The target was aminodeoxyfutalosine nucleosidase from Actinomycetes.

Target sequence: MTIDRSTLVVAATRAEARYVPADTRLLITGIGKVRAATALTRALAGDGDVPVRQVVNVGTAGALHDHHAGLYLPSVVVEHDISATELRAMGYPVVDRWEMAGGDGTVLASGDTFVADPGRRATLAAIADLVDMEGCAVAHVSAEFGVPCRMVKVVSDSADEGALDWPSLVDAAARQLGEWLTTAEW

Starting minibinder sequence: GKFSFDPDLTFEEALEKLQALLNIVYSSEEEFFDLMTAFFDYVKENRGKFSKEELNRFFSLAKLFHQ

Structure prediction before any mutation:
Amino acid sequence: MTIDRSTLVVAATRAEARYVPADTRLLITGIGKVRAATALTRALAGDGDVPVRQVVNVGTAGALHDHHAGLYLPSVVVEHDISATELRAMGYPVVDRWEMAGGDGTVLASGDTFVADPGRRATLAAIADLVDMEGCAVAHVSAEFGVPCRMVKVVSDSADEGALDWPSLVDAAARQLGEWLTTAEW
Amino acid sequence: GKFSFDPDLTFEEALEKLQALLNIVYSSEEEFFDLMTAFFDYVKENRGKFSKEELNRFFSLAKLFHQ
């Protein structure tokens, strides 16, 4: 099964997308919410011959719990770096949560702040499973254009002491994403 | 980018350096990749001087780095 021409595959970096099939409609956004929202808005607003009927965000994610490894299909994306509760209390209609098509029950926290602090990790782990820096922007823009969005996120299994090589870990994650794209039902 | 970690750093000092640099480079794919490569190389080259607890902490933190 090949990905049809109405599907737009979206990745933040070229490294993550290295193994996306060559004839795939692919958008590389750059890192972070602003770059992702800008690139995707431009792509969905364009006058292409084939309308985009679904967005598939592929990428890597951080694990908020040590037992997570491998490939996940987030069902929910939550924007973690916007004060949605406080803003709503002030009367601003803020959307900070999106439901994803074809998800596995996994919750993705998404935002521009790179999460490395153990305290912040613990706070996010109470409400989410994975963390990334682009998912909420992709989800938000897709929803604004009325286009269903699926997410495919890979978490590295770096518990193996022999995997102390960052380029190899990045490549292994990219291969898992490519394999999923070639074996999934379209 | 050029990133290196002094072998004489303790594990905690190396983590502090990494965290400071992450705040600067996270939005640049190339610099982030180079920083992570350098840090993983430092851990690999110096793993014999780290405790089991320090190595376990590294592996737990490493699960965050793909974000």

All structures and binding outcomes described here were predicted by computer, and none was measured.

## Round 1

The binder substitutions E29R and L64I lowered predicted affinity, and the starting design remained the reference. In helix 2, Glu29 had hydrogen-bonded to the backbone of target Ala15, whereas arginine retained only the contact with target Thr13. Ile64, in helix 3, reached beyond the target's Arg121 to Gly62 and Val131, but this apparently did not make up for the lost bond.

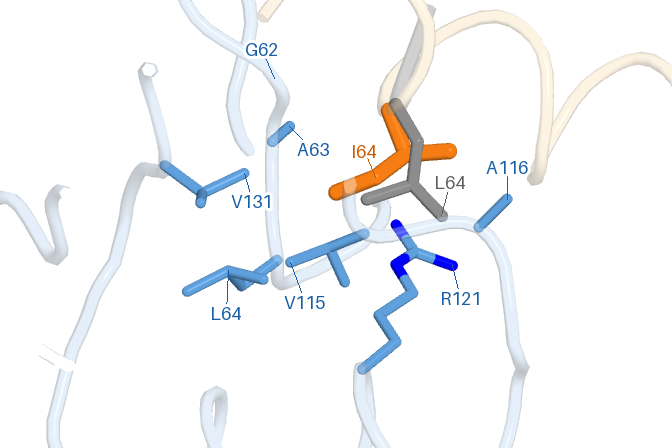
L64I near target Gly62, Arg121 and Val131, with the old side chain gray, the new one orange and target residues blue. The close-ups each come from a single predicted structure, whose polar contacts are dashed; the text follows the consensus of the predictions, so the two can differ.

## Round 2

With F33M, T37F and Q67Y, the design was predicted to bind worse. Binder Phe33 had covered the target's Trp166, Pro167 and Val170; methionine reached only Trp166. Phe37, like threonine, met target Pro167. At the binder's terminus, Tyr67 turned toward target Thr13 and Thr60, abandoning glutamine's hydrogen bond to the target's Val115 backbone. Either loss could have contributed.

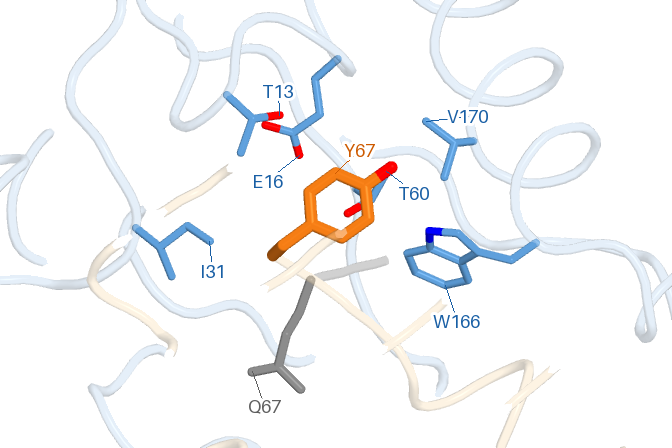
Q67Y near target Thr13, Thr60 and Trp166, with the old binder laid onto the new pose.

## Round 3

R47K and L61M left predicted affinity essentially unchanged and were not retained. Lys47, in helix 2, gave up arginine's salt bridge with target Glu161 and rested against target Leu164. Binder Leu61 had only grazed target Ala116, and methionine found no stable partner. Both positions therefore seemed peripheral.

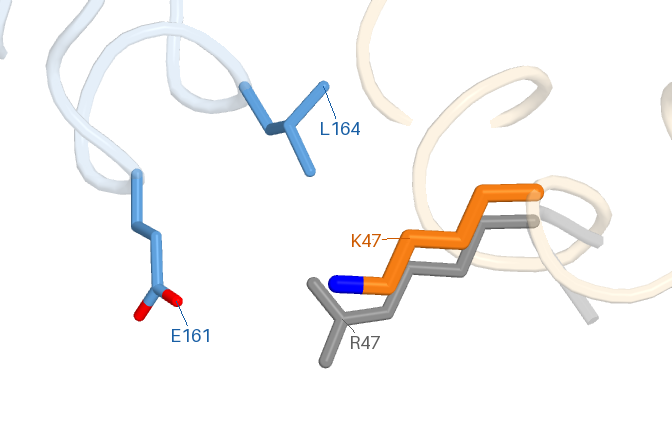
R47K beside target Glu161 and Leu164.

## Round 4

K44R and A62R raised predicted affinity, and this variant became the reference. Binder Arg44 preserved lysine's interactions with target Leu164 and Asp165. In helix 3, Ala62 had scarcely reached target Ser158, but arginine hydrogen-bonded to the backbone of the target's Asp157, Ser158 and Ala163 and lay against Leu169. A long hydrogen-bond donor suits a loop with exposed carbonyls, making Arg62 the likelier contributor, although it was not tested alone.

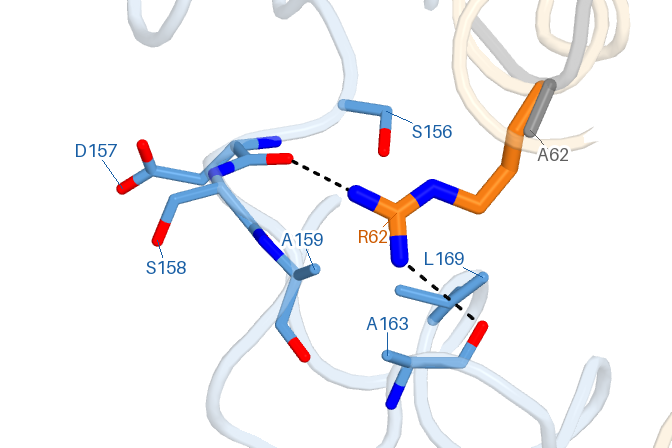
A62R among target Asp157, Ser158, Ala163 and Leu169.

## Round 5

The predicted effect of M36E and L64W was strongly negative, and the variant could not be placed reliably on the target. Binder Met36 had lain against target Trp166, and binder Leu64 against target Ala116 and Arg121. A charge beside the aromatic ring, or a bulky indole in leucine's place, may have disrupted the fit.

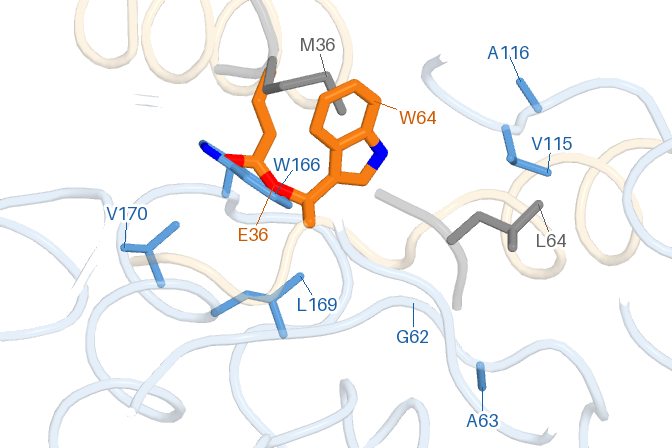
L64W and M36E near target Ala116 and Trp166, with the variant laid onto the earlier pose.

## Round 6

R44P, L61F and R62L were predicted to weaken binding greatly, leaving no dependable model of the complex. Proline probably distorted helix 2 and could not replace the salt bridge from binder Arg44 to target Asp165. Leucine likewise lacked the side-chain donors that Arg62 had offered the target backbone. Phe61 added bulk at a previously marginal position.

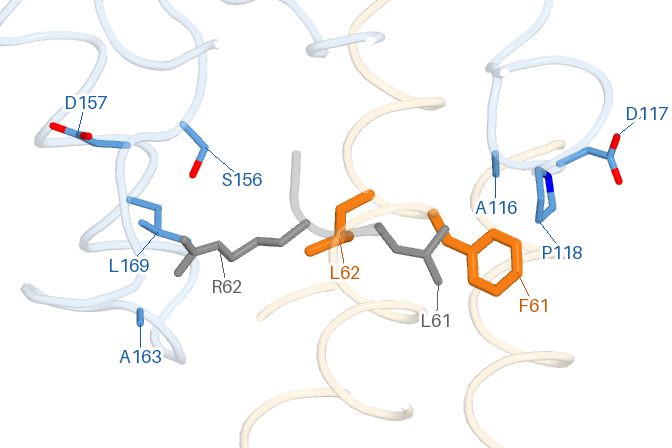
R62L and L61F near target Asp157, Ala163 and Ala116, with the variant laid onto the earlier pose.

## Round 7

Predicted affinity rose with S27F, R44K and F65L, which were carried into the new reference. In the loop after helix 1, Ser27 had only brushed the target, whereas Phe27 hydrogen-bonded through its backbone to target Arg35. Restored Lys44 kept the salt bridge with target Asp165 but lacked the hydrogen bond to target Leu164. Leu65 met target Phe114 and Trp166, as phenylalanine had. These mixed changes did not clearly explain the gain.

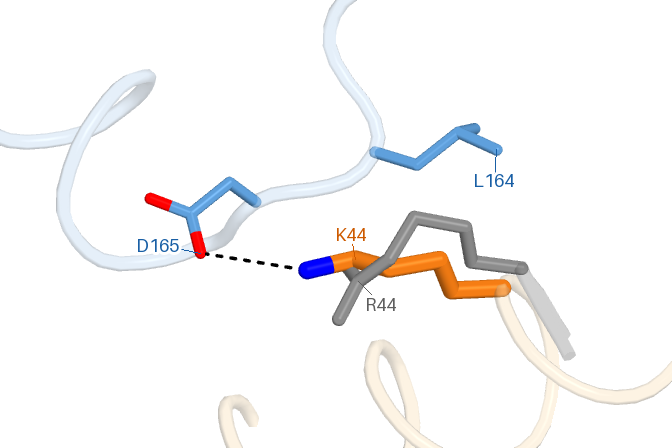
R44K beside target Leu164 and Asp165.

## Round 8

The variant carrying E29D, F33W and L64A was predicted to bind far worse. Binder Glu29 had hydrogen-bonded to the backbone of target Arg14 and Ala15, which the shorter aspartate apparently could not reach. Ala64 gave up leucine's firm contact with target Arg121. Trp33 extended phenylalanine's coverage to target Ala15 and Val170, yet this did not rescue the combination.

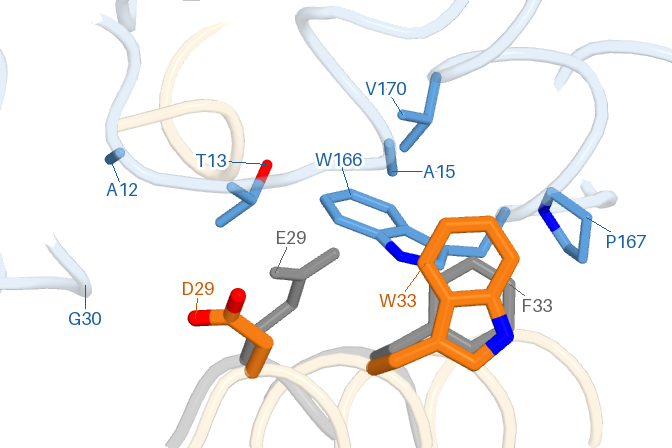
E29D and F33W near target Thr13, Ala15, Trp166 and Val170.

## Round 9

L22M, E29I and F59W caused a steep fall in predicted affinity. Met22, in helix 1, still met target Phe114, and Trp59, in helix 3, retained target Glu161 and Leu164. The clearest change was at Ile29, which touched target Thr13 and Ile31 but could not form glutamate's hydrogen bonds. Nonpolar contact was seemingly a poor replacement for a carboxylate facing backbone amides.

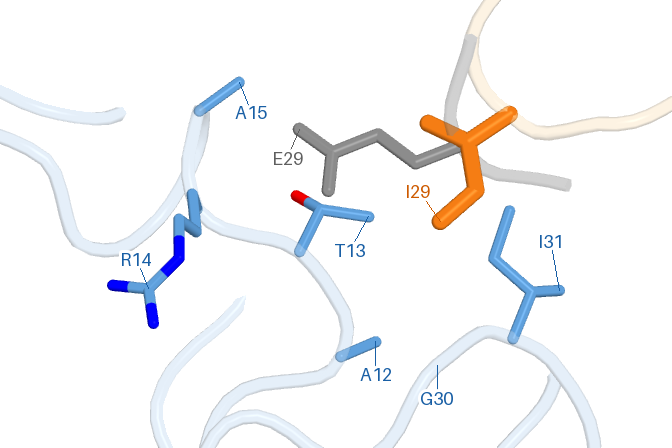
E29I near target Thr13, Arg14, Ala15 and Ile31.

## Round 10

Together, F27R, F40W and L65T had a large negative predicted effect. Arg27 kept the backbone bond to target Arg35 but brought like charges together. Trp40, in helix 2, retained the target's Trp166 and Leu169 while losing Leu164, and neighbouring binder Lys44 lost its salt bridge. Thr65 no longer reached target Phe114. Weaker hydrophobic contact at both sites may explain the decline.

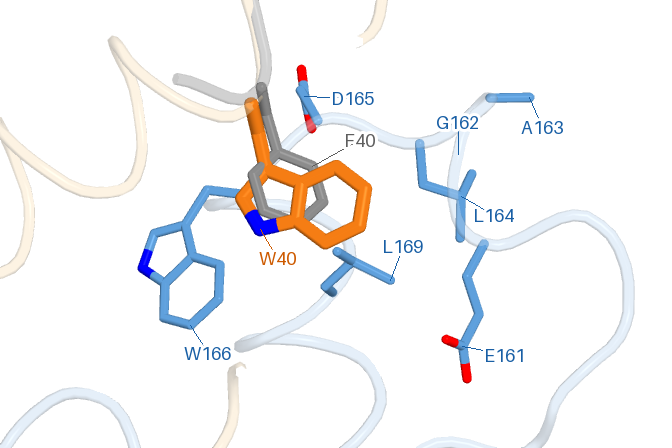
F40W near target Leu164, Trp166 and Leu169.

## Round 11

Predicted affinity dropped sharply with E29R, F33M and F40V, and no trustworthy bound arrangement emerged. Binder Glu29 had engaged the target backbone, while Phe33 and Phe40 had both contacted target Trp166. Reversing the charge and removing both rings probably deprived helix 2 of its main anchors.

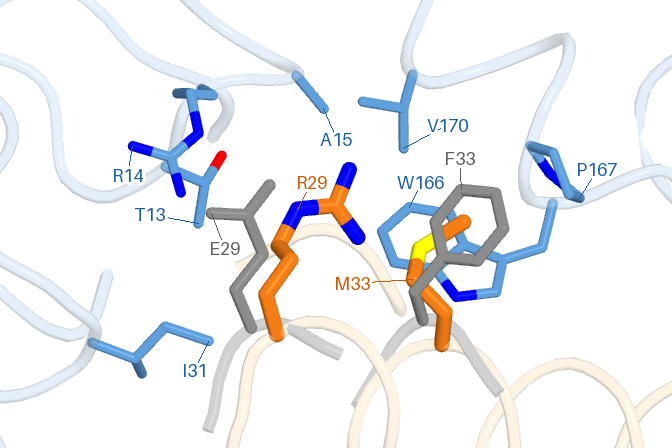
E29R and F33M near target Arg14, Ala15 and Trp166.

## Round 12

E29K and M36K were predicted to weaken binding severely. Lys29 lay against target Thr13 and Ile31 without glutamate's hydrogen bonds, consistent with a site that needed an acceptor. Lys36 still touched target Trp166, but put a charge where methionine had supplied a nonpolar surface.

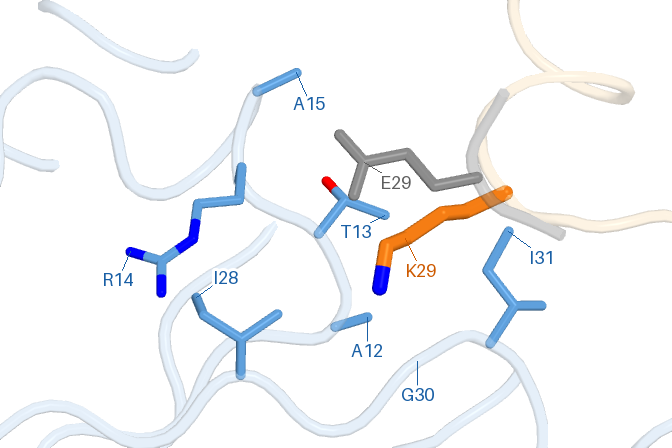
E29K near target Thr13, Arg14, Ala15 and Ile31.

## Round 13

The predicted effect of A20E, Y26K and H66Q was positive, and all were adopted into the reference. Binder position 20 had no lasting target contact before or after. At the end of helix 1, Tyr26 had lain against the target's Gly32, Arg35 and Asp112; lysine instead hydrogen-bonded to the Asp112 backbone and reached Phe114 and Met133. Binder Phe27 now settled against target Ile31, Gly32 and Asp112.

In helix 3, Gln66 kept histidine's bond to target Thr60 and added hydrogen bonds to the backbone of target Ala61 and Ser156. The flexible polar side chains may have allowed a closer fit, but their contributions could not be separated.

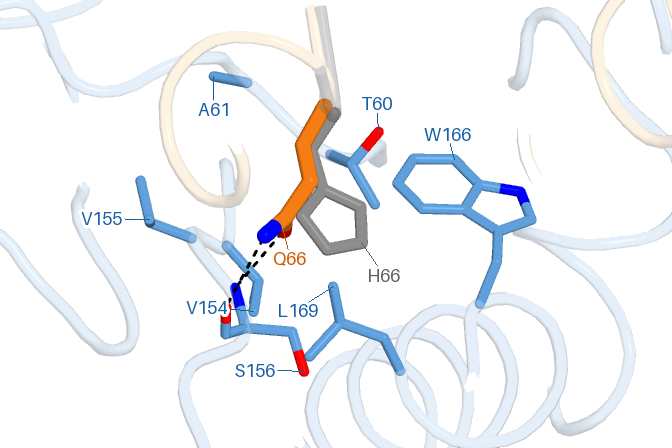
H66Q among target Thr60, Ala61, Ser156 and Trp166.

## Round 14

With F27H and F33I, predicted affinity fell. Binder Phe27 had spanned the target's Ile31, Gly32, Asp112 and Met133, of which histidine kept only Ile31. Ile33 lost steady contact with the target's Trp166 patch altogether. Both sites appeared to favor a broad nonpolar ring.

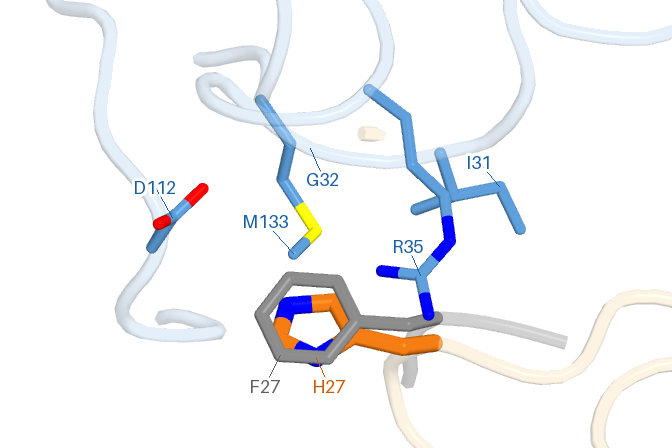
F27H near target Ile31, Gly32, Asp112 and Met133.

## Round 15

F33V, R47K and L65Q gave a design predicted to bind far worse, with its position on the target uncertain. R47K had been tolerated in round 3, so suspicion fell on the other substitutions. Valine was probably too short to cover target Trp166, Pro167 and Val170, and glutamine was a polar replacement for the leucine against target Phe114.

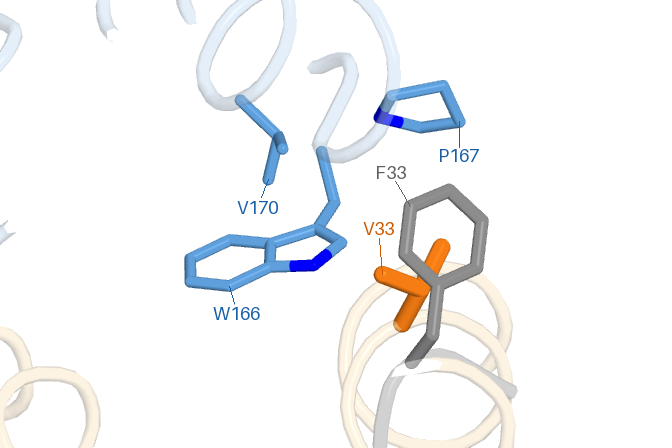
F33V near target Trp166, Pro167 and Val170, with the variant laid onto the earlier pose.

## Round 16

A large loss of predicted affinity followed F33L, T37F and K44T. Leu33 only skimmed target Trp166, and Thr44 lacked lysine's contact with target Leu164. Phe37 met target Pro167, just as threonine had, so a ring one helical turn away apparently could not stand in for Phe33.

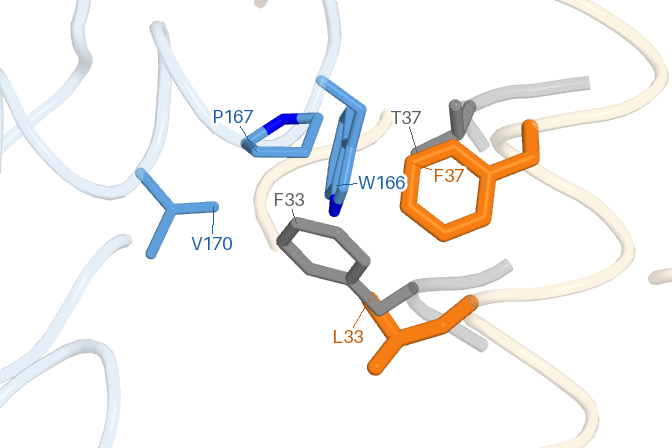
F33L and T37F beside target Trp166, Pro167 and Val170.

## Round 17

F59T, R62L and Q67L were predicted to weaken binding substantially, and the binder shifted on the target. Thr59 lost phenylalanine's contact with target Leu164. Leu62 touched target Ser158 but lacked arginine's hydrogen bonds and its salt bridge to target Asp157. Leu67 left target Val115 for target Glu16 and Thr60. Losing these anchors together plausibly unseated helix 3.

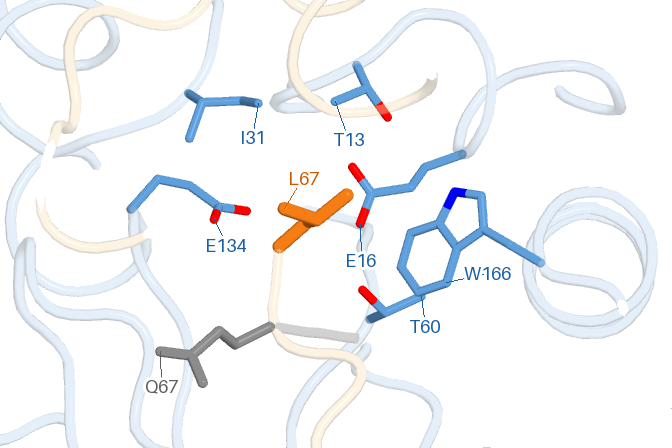
Q67L near target Glu16 and Thr60, with the old binder laid onto the new pose.

## Round 18

The predicted effect of F59L and R62D was strongly negative. Leu59 failed to reach target Leu164. Asp62 hydrogen-bonded to target Ser158 but lost arginine's other partners, and its charge was probably unwelcome near target Asp157. Farther away, binder Lys26 also lost its contacts with target Asp112, Phe114 and Met133.

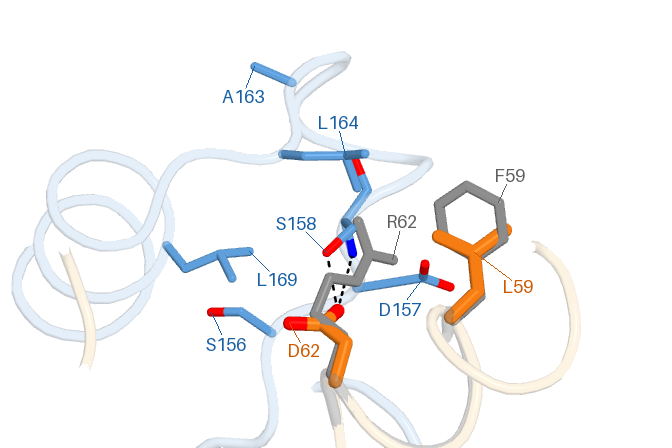
R62D and F59L near target Asp157, Ser158 and Leu164.

## The final design

The reference from round 13 was the best design overall and was predicted to bind far better than the start. It carried A20E, Y26K, S27F, A62R, F65L and H66Q, with position 44 returned to lysine.

Final sequence: GKFSFDPDLTFEEALEKLQELLNIVKFSEEEFFDLMTAFFDYVKENRGKFSKEELNRFFSLRKLLQQ

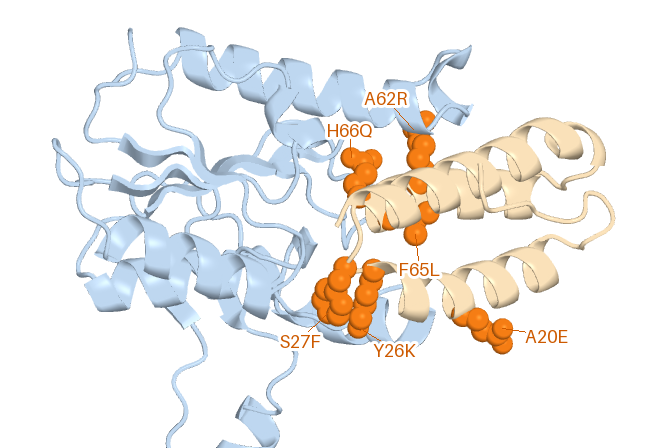
The final complex, with the target pale blue, the binder pale orange and side chains differing from the start as orange spheres.

Because substitutions were always combined, preferences at individual positions remained inferences. The predictions favored a hydrophobic binder face, with Phe33, Met36 and Phe40 around target Trp166, Phe59 against target Leu164, and Leu22, Phe32 and Leu65 against target Phe114. They also favored a nonpolar ring at binder position 27, beside target Ile31, and leucine at 64, beside target Arg121.

The favored polar residues were long enough to reach the target backbone: Glu29 to target Arg14 and Ala15, Lys26 to target Asp112, Arg62 to the target loop around Asp157, Gln66 to target Ser156, and Gln67 to target Val115. Lysine or arginine suited binder position 44, while 47 and 61 appeared less important. The predictions argued against replacing Glu29 or Arg62, shrinking Phe33 or Phe59, charging position 36, making position 65 polar, or placing proline within helix 2.